# Side-chain replacements in a nanobody against a Sporosarcina helix-turn-helix transcriptional regulator

Target sequence: MISENGVPFYLIQTLHSLRLKYGMNSIDLAERIGVSLTTYEEWEKDSSAISFNHMLKLEEVFQMPSKYIYFGKDITLSNPERTNRK

Starting nanobody, with residues numbered sequentially: EVQLVESGGGLVQPGGSLRLSCAASDYTISDDDIGWYRQAPGKGREFVAAITRGGSTEYADSVKGRFTISRDNSKNTVYLQMNSLRAEDTAVYYCAARRLGYYGKVYWGQGTQVTVSS

Folding the sequences together gives this model.
Amino acid sequence: MISENGVPFYLIQTLHSLRLKYGMNSIDLAERIGVSLTTYEEWEKDSSAISFNHMLKLEEVFQMPSKYIYFGKDITLSNPERTNRK
Amino acid sequence: EVQLVESGGGLVQPGGSLRLSCAASDYTISDDDIGWYRQAPGKGREFVAAITRGGSTEYADSVKGRFTISRDNSKNTVYLQMNSLRAEDTAVYYCAARRLGYYGKVYWGQGTQVTVSS
């Protein structure tokens, strides 16, 4: 399955899943990004609040283009397989 | 597929002005946050300016007071007005649209060259 921007849905990941994939903790990520731990934890719950300036920082930290990163309010709906099966 | 197209780049003297446009075909950008980035030769991309779907703006410090981002939803277009251009503004300028919600997608344009040279 492929998203509207040509990215296979299984490649689009939340901040939480990326952090776990790379074996990082929230404190280290917040420091690398340059935000407070509280701000980073809020982003893991609602990544729609992330500014465009920080979006570039996330690309640098995860070494991943932003089109592979989920930005949205409902993290439970970030699973493309559930949503594409309608 | 969604495609963003930047236009309005070119060659301009220091102190001059350009207006960049970011438009989408077959896609309404009025519900998206839109941003401009730039990349100079041999450097990483840097943030320039952004405008939310609600109209709030953000600017990089290096462009504050010189650049203005705006949107015209009736034309499905976002503009970057660049005034008082300097040699260090020379770069390829990219727009990006962040569609919020279910899949949280970001789309990028192909870029438009801005060259500030005397």
């Amino acid at each position: 399955m492929i998203s509207e921007n040509g990215v296979p849905f299984y490649l689009i990941q939340t901040l939480h899943s990326l952090r776990l994939k790379y074996g990082m903790n929230s404190i280290d990520l917040a420091e690398r990004i340059g935000v407070s731990l509280t701000t980073y934890e809020e982003w893991e719950k609602d990544s729609s609040a992330i500014s465009f300036n920080h979006m570039l920082k996330l690309e640098e930290v995860f070494q991943m283009p932003s089109k592979y990163i989920y930005f949205g309010k409902d993290i439970t709906l970030s699973n493309p397989e559930r949503t594409n099966r309608k | 597929e969604v495609q963003l197209v930047e236009s309005g780049g070119g060659l301009v003297q220091p102190g001059g002005s350009l207006r960049l446009s970011c438009a989408a075909s077959d896609y309404t950008i009025s519900d998206d946050d839109i941003g401009w980035y730039r990349q100079a030769p041999g450097k990483g991309r840097e943030f320039v300016a952004a405008i939310t779907r609600g109209g709030s703006t953000e600017y990089a410090d290096s462009v504050k007071g010189r650049f203005t981002i705006s949107r015209d939803n009736s034309k499905n277009t976002v503009y970057l007005q660049m005034n008082s251009l300097r040699a260090e503004d020379t770069a390829v300028y990219y727009c990006a649209a962040r569609r919020l919600g279910y899949y949280g997608k970001v789309y990028w344009g192909q870029g438009t060259q801005v060259t500030v040279s005397s």

All structures, and all judgments of whether binding rose, fell or held, were computed rather than measured.

## 1. Positions 98 and 101

The first variant carried R to V at position 98 and G to W at position 101, both in CDR3. It was predicted to bind more weakly than the starting design, which remained the template. R98 had hydrogen-bonded to the backbone of target S48 and I50 and lain against F52 and F71, while G101 only grazed target residues 70 to 72. Valine cannot make those side-chain bonds, but the variant could not be placed reliably, and either replacement might have been responsible.

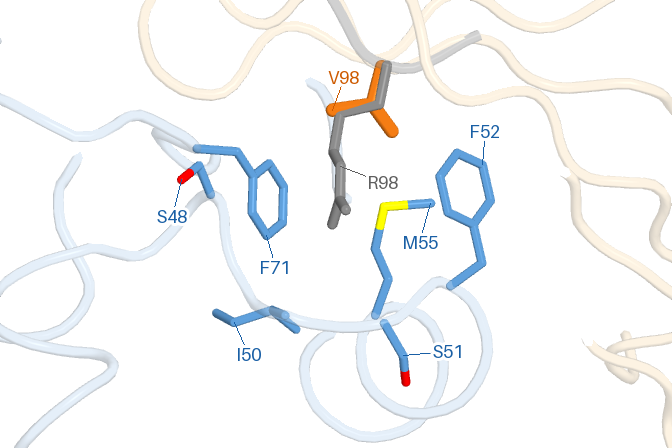
R to V at position 98, overlaid on the earlier pose near target S48, I50, F52 and F71, with the old side chain gray, the new one orange and target residues blue. In every panel, a dashed line is a polar contact in that particular model; a bond that most other predictions lack is treated as absent in the text.

## 2. Positions 58, 96 and 98

With E to M at position 58, A to P at position 96 and R to Y at position 98, the predicted grip was looser than before. E58 in CDR2 and A96 in CDR3 had only brushed target F52. Losing the arginine's hydrogen bonds was a plausible cause, though no dependable pose emerged.

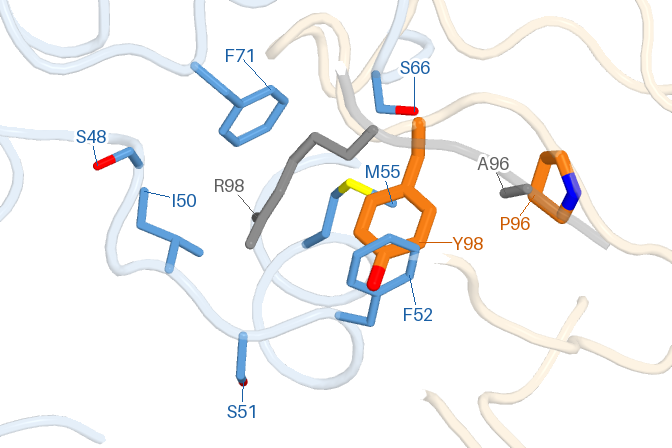
R to Y at position 98 and A to P at position 96, overlaid on the earlier pose near target I50, F52 and F71.

## 3. Positions 99 and 104

Carrying R to N at position 99 and G to D at position 104, the binder formed a weaker modelled interaction than the template. R99 had scarcely met target F71, whereas G104 shared a backbone hydrogen bond with it. Aspartate may have crowded this close approach, but the variant's placement was uncertain.

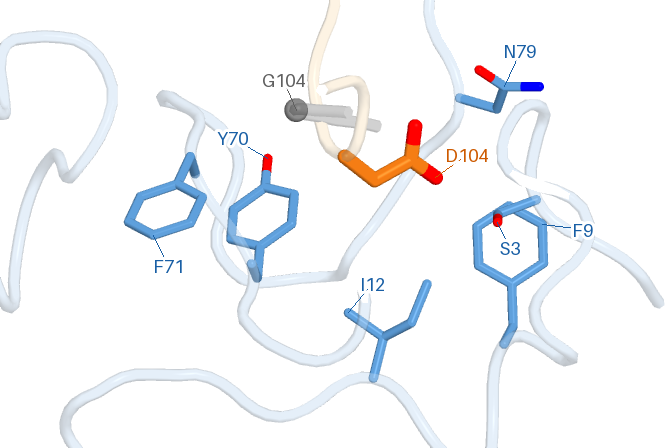
G to D at position 104, near target F9, Y70 and F71.

## 4. Positions 98 and 102

R to S at position 98 with Y to F at position 102 seemed to hurt predicted binding. Y102 had only skimmed target Y70. Serine is probably too short to reach the target backbone as R98 did, although this model also lacked a trustworthy pose.

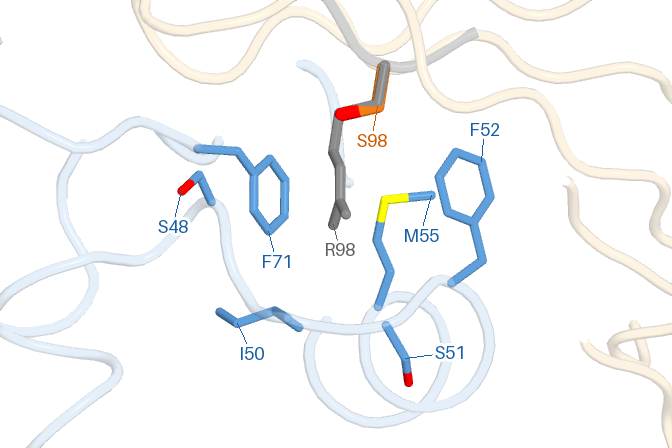
R to S at position 98, overlaid on the earlier pose near target S48, I50 and F52.

## 5. Position 105

For K to L at position 105, predicted binding surpassed that of the template, and the variant took its place. This CDR3 lysine had formed a salt bridge with target E4. Leucine instead settled against target S3, N5 and I12, while binder Y107 gained contact with E4. Covering nonpolar surface apparently outweighed an ion pair that had to compete with water.

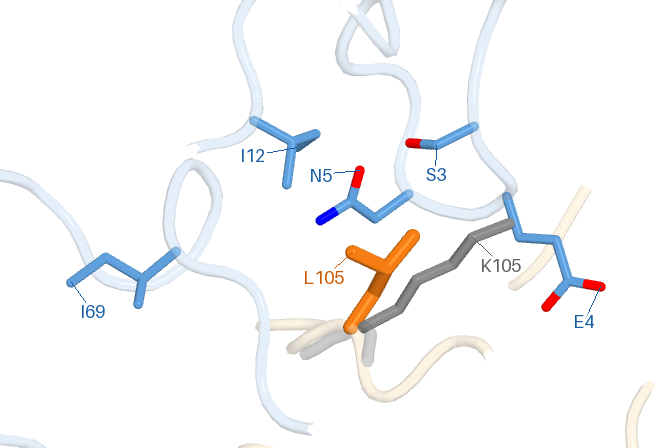
K to L at position 105, near target S3, E4, N5 and I12.

## 6. Position 35

G to E at position 35 was evaluated next and was predicted to bind far more weakly than the template. This CDR1 glycine sat at the edge of target F52. No reliable pose was found, but a charged side chain may have intruded on the space around that ring.

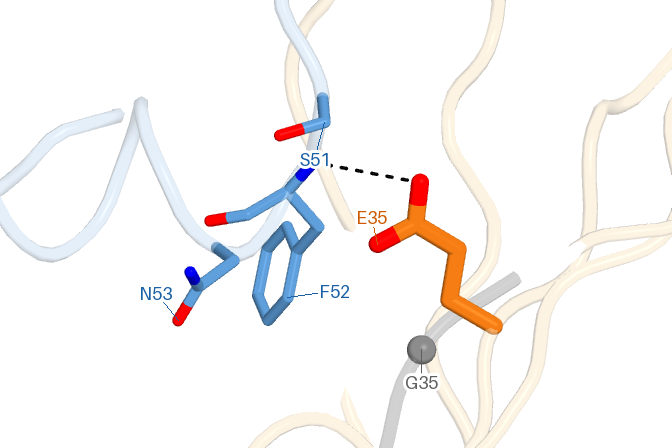
G to E at position 35, near target S51, F52 and N53.

## 7. Positions 103 and 107

With Y to S at position 103 and Y to V at position 107, the computed grip was tighter, and this variant became the template. Y103 had only grazed target Y70, whereas S103 hydrogen-bonded to target E4. V107 gave up the tyrosine's bond to E4 and kept just a light touch on N5.

Binder V2 gained a backbone bond to E4 and binder E1 met target N5 and G6, although binder Y102 lost its bond to Y70. The smaller side chains may have let the two chains' N-terminal segments approach, but neither replacement could be credited alone.

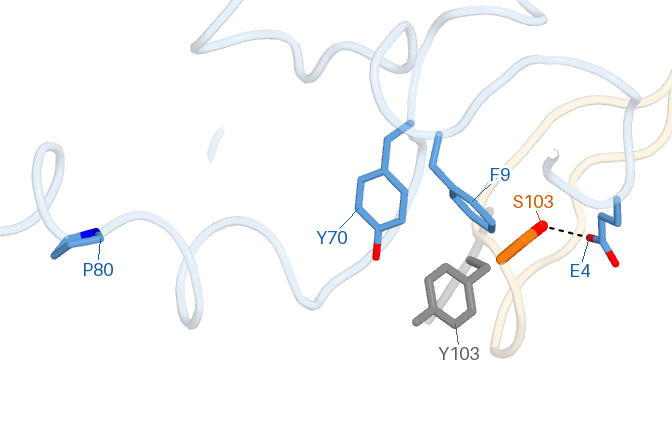
Y to S at position 103, near target E4, F9 and Y70.

## 8. Position 104

Carrying G to P at position 104, the binder had a weaker predicted interaction than the template. Proline pressed against target Y70, F71 and G72, but the backbone bond to F71 disappeared. Binder S103 also lost its bond to target E4, and Y37 its contact with target M55, suggesting that the rigid ring shifted the fit.

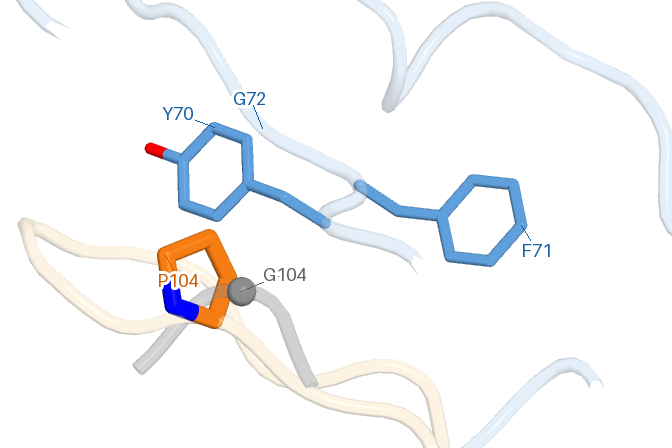
G to P at position 104, near target Y70, F71 and G72.

## 9. Position 100

L to R at position 100 seemed to help predicted binding and was carried into the template. Leucine had rested against target S48, which arginine scarcely reached, so the contacts did not explain the gain.

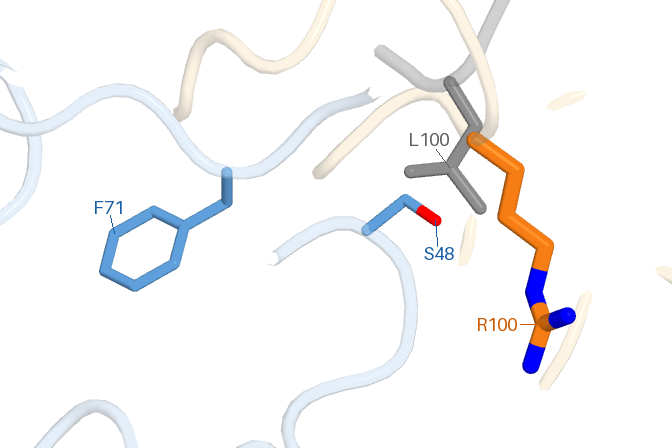
L to R at position 100, near target S48 and F71.

## 10. Position 104

When G to P at position 104 was tried in the new template, modelled binding trailed that of the template. Proline again met target Y70, F71 and G72, this time keeping the backbone bond to F71, while binder V106 lost contact with target S66. Glycine's advantage therefore probably involved its small size or flexibility, beyond that bond.

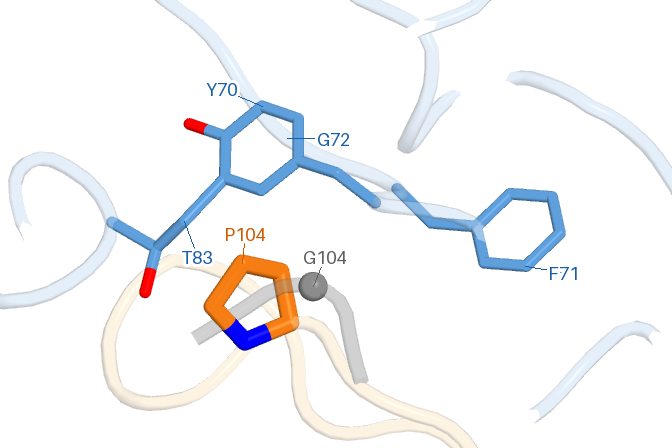
G to P at position 104, near target Y70, F71, G72 and T83.

## 11. Position 27

The variant with Y to W at position 27 was predicted to bind more weakly than the template. The CDR1 tyrosine had brushed target E4, and the larger ring found no lasting partner. So small a contact change said little about the cause.

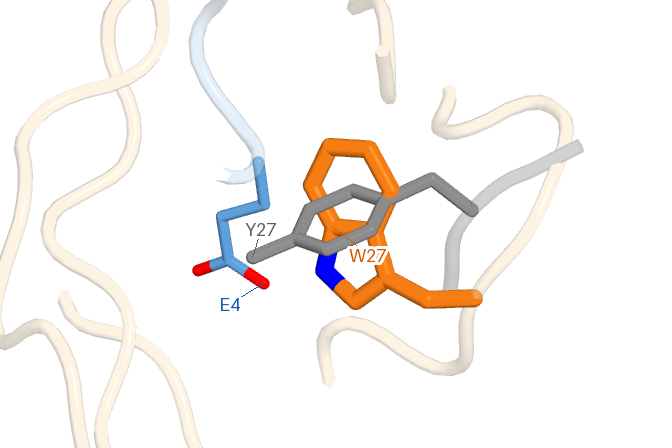
Y to W at position 27, near target E4.

## 12. Positions 58 and 105

With E to S at position 58 and L to H at position 105, the predicted grip was far looser. S58 lost the glutamate's faint contacts with target residues 51 to 53. H105 kept target I12 but traded N5 for S3 and F9, and binder V106 left target S66. A polar ring may have suited this partly hydrophobic patch poorly, though its effect was not isolated.

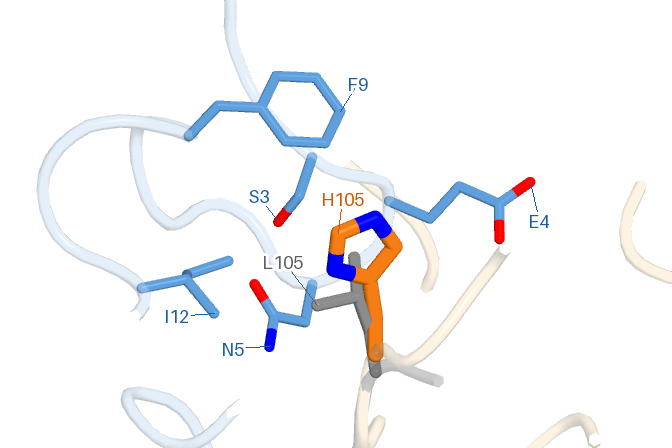
L to H at position 105, near target S3, N5, F9 and I12.

## 13. Position 98

Carrying R to M at position 98, the binder formed a far weaker computed interaction than the template. Methionine preserved the contacts with target F52, M55 and F71 but lost the hydrogen bond to the I50 backbone. A new bond from binder R100 to the backbone of target S48 did not compensate. This single replacement suggested that position 98 needed arginine's polar tip as well as its long stem.

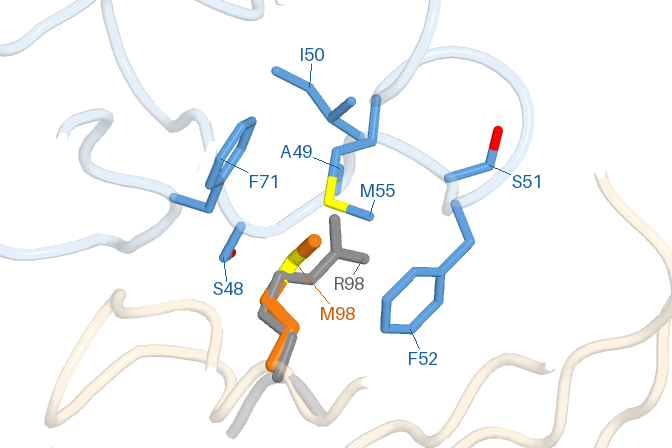
R to M at position 98, near target I50, F52, M55 and F71.

## 14. Position 105

L to P at position 105 seemed to hurt predicted binding badly. Proline retained leucine's contacts with target N5 and I12 and added S3, but neighboring binder G104 lost its backbone bond to target F71. Constraining the loop probably cost more than the side chain offered.

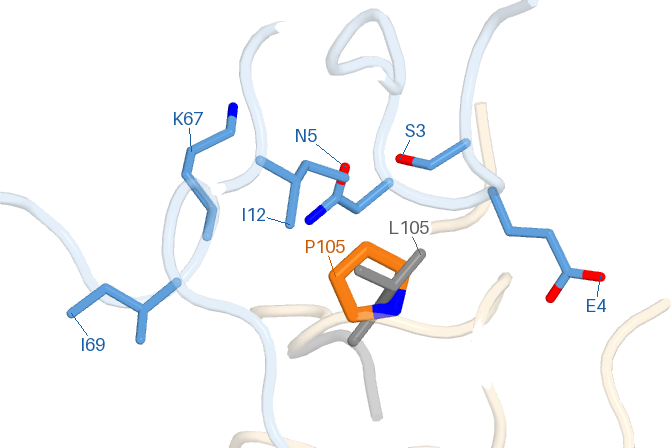
L to P at position 105, near target S3, N5 and I12.

## 15. Positions 101, 102 and 104

For G to N at position 101, Y to F at position 102 and G to E at position 104, predicted binding trailed that of the template. N101 lost the glycine's backbone bond to target K73. F102 left target Y70 and K73 for E4, while E104 kept the bond to F71 and leaned on Y70 and G72. The loop seemed to have rearranged, with no single cause identifiable.

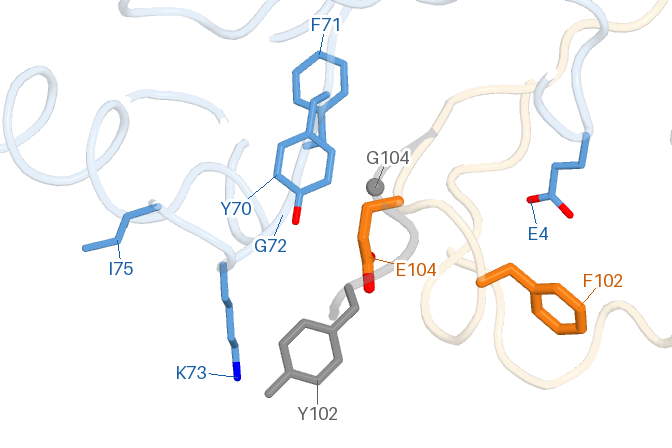
G to E at position 104 and Y to F at position 102, near target E4, Y70, F71 and K73.

## 16. Positions 27, 99 and 101

The next variant combined Y to W at position 27, R to S at position 99 and G to D at position 101. It was predicted to bind more strongly and became the template. W27 now lay against target R85, which S99 approached lightly and binder D32 engaged in a salt bridge. D101 gave up the backbone bond to target K73 and merely grazed it.

Removing a positive charge and adding a negative one may have made the binder more welcoming to R85 and K73. W27 had scored worse alone, so any benefit from it presumably depended on its companions.

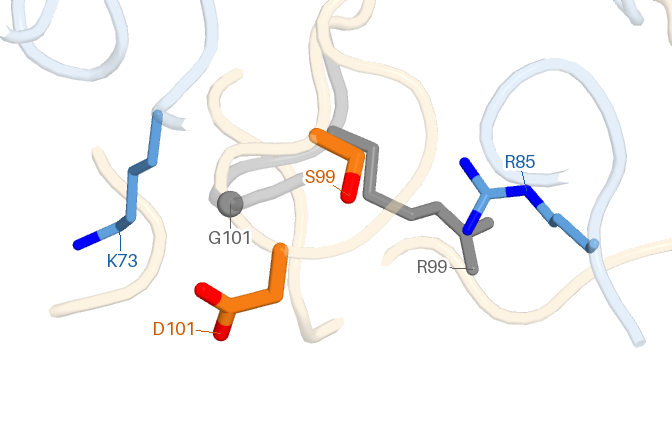
G to D at position 101 and R to S at position 99, near target K73 and R85.

## 17. Positions 28 and 105

With T to L at position 28 and L to F at position 105, the modelled grip was looser. L28 in CDR1 lost the threonine's faint contact with target R85. F105 added target S3 and F9 but left T83, while binder S103 lost its backbone bond to target R82 and R98 its contact with target M55. The ring may have been too bulky, though position 28 could have contributed.

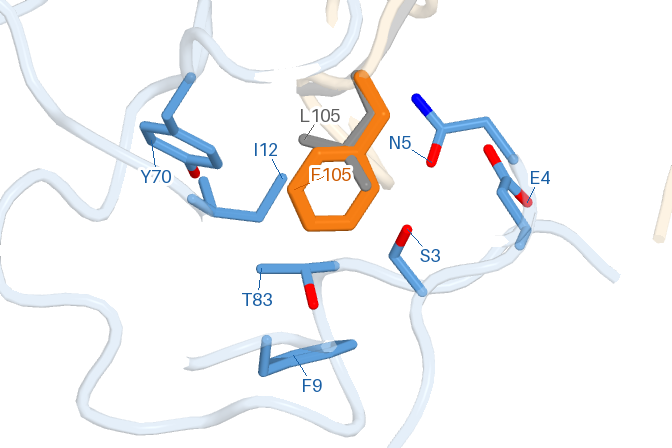
L to F at position 105, near target F9, I12, Y70 and T83.

## 18. Position 103

Carrying S to H at position 103, the binder had a far weaker predicted interaction than the template. Serine had hydrogen-bonded to target E4 and the R82 backbone and nestled against T83. Histidine made only glancing contacts, and binder R100 came away from target S48 and A49. Like the original tyrosine, this ring seemed to fit less well than a small hydroxyl side chain.

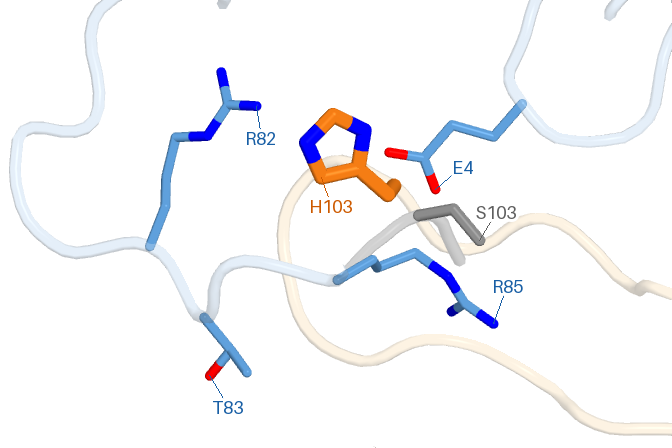
S to H at position 103, near target E4, R82, T83 and R85.

## 19. Position 100

R to K at position 100 seemed to hurt predicted binding greatly. Arginine had by then settled against target S48 and A49, but lysine reached only S48. Binder S103 also lost target T83, and L105 lost target Y70. Positive charge alone was apparently insufficient, and arginine's broader, flat tip may have mattered.

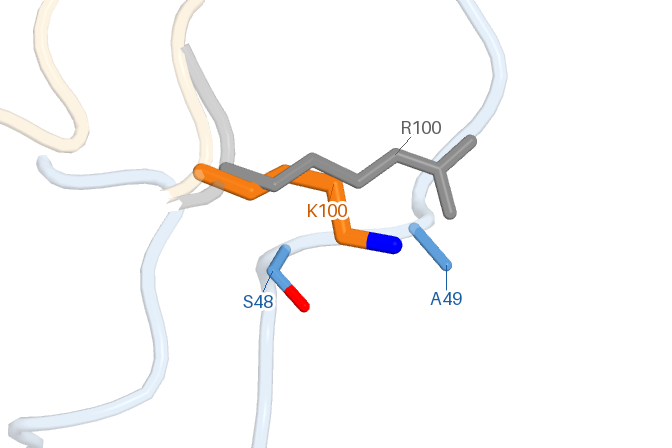
R to K at position 100, near target S48 and A49.

## What the predictions favored

The best design was variant 16, which also inherited the replacements of variants 5, 7 and 9. Its interface was modelled with confidence, and it was predicted to bind far better than the start.

Final sequence: EVQLVESGGGLVQPGGSLRLSCAASDWTISDDDIGWYRQAPGKGREFVAAITRGGSTEYADSVKGRFTISRDNSKNTVYLQMNSLRAEDTAVYYCAARSRDYSGLVVWGQGTQVTVSS

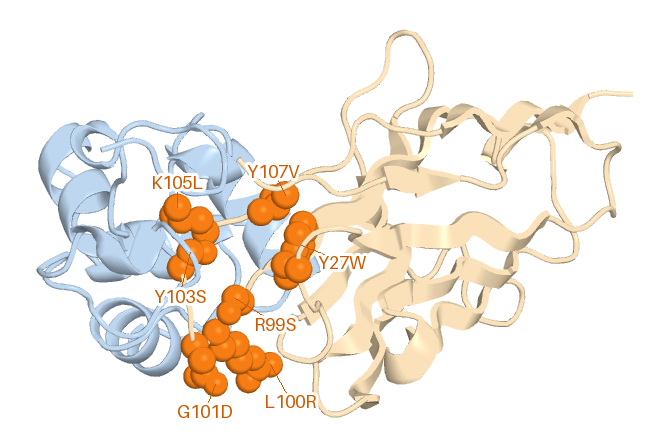
The final complex, with the target pale blue, the binder pale orange and side chains that differ from the start as orange spheres.

The predictions favored a binder that surrounded the target's helical F52 with D33, Y37, F47, A50 and R98, leaving a glycine at position 35. Arginine was preferred at position 98, where it bonded to the backbone of target S48 and I50, and at position 100, beside target S48 and A49.

Further along CDR3, the models favored a small hydrogen-bonding serine at 103 for target E4 and R82, glycine at 104 against F71, and a medium-sized aliphatic leucine at 105 for I12 and Y70. Binder V106 covered target M55 and F71, and W27 and D32 met target R85. Framework R45 and W108 added polar links to target E59 and S66, although their importance went untested.

The predictions argued against giving up either arginine at 98 or 100, adding a side chain at 35 or 104, and placing a bulky ring at 103 or a proline at 105. Aromatic rings at 105 also looked unfavorable, though they were tried only alongside other replacements.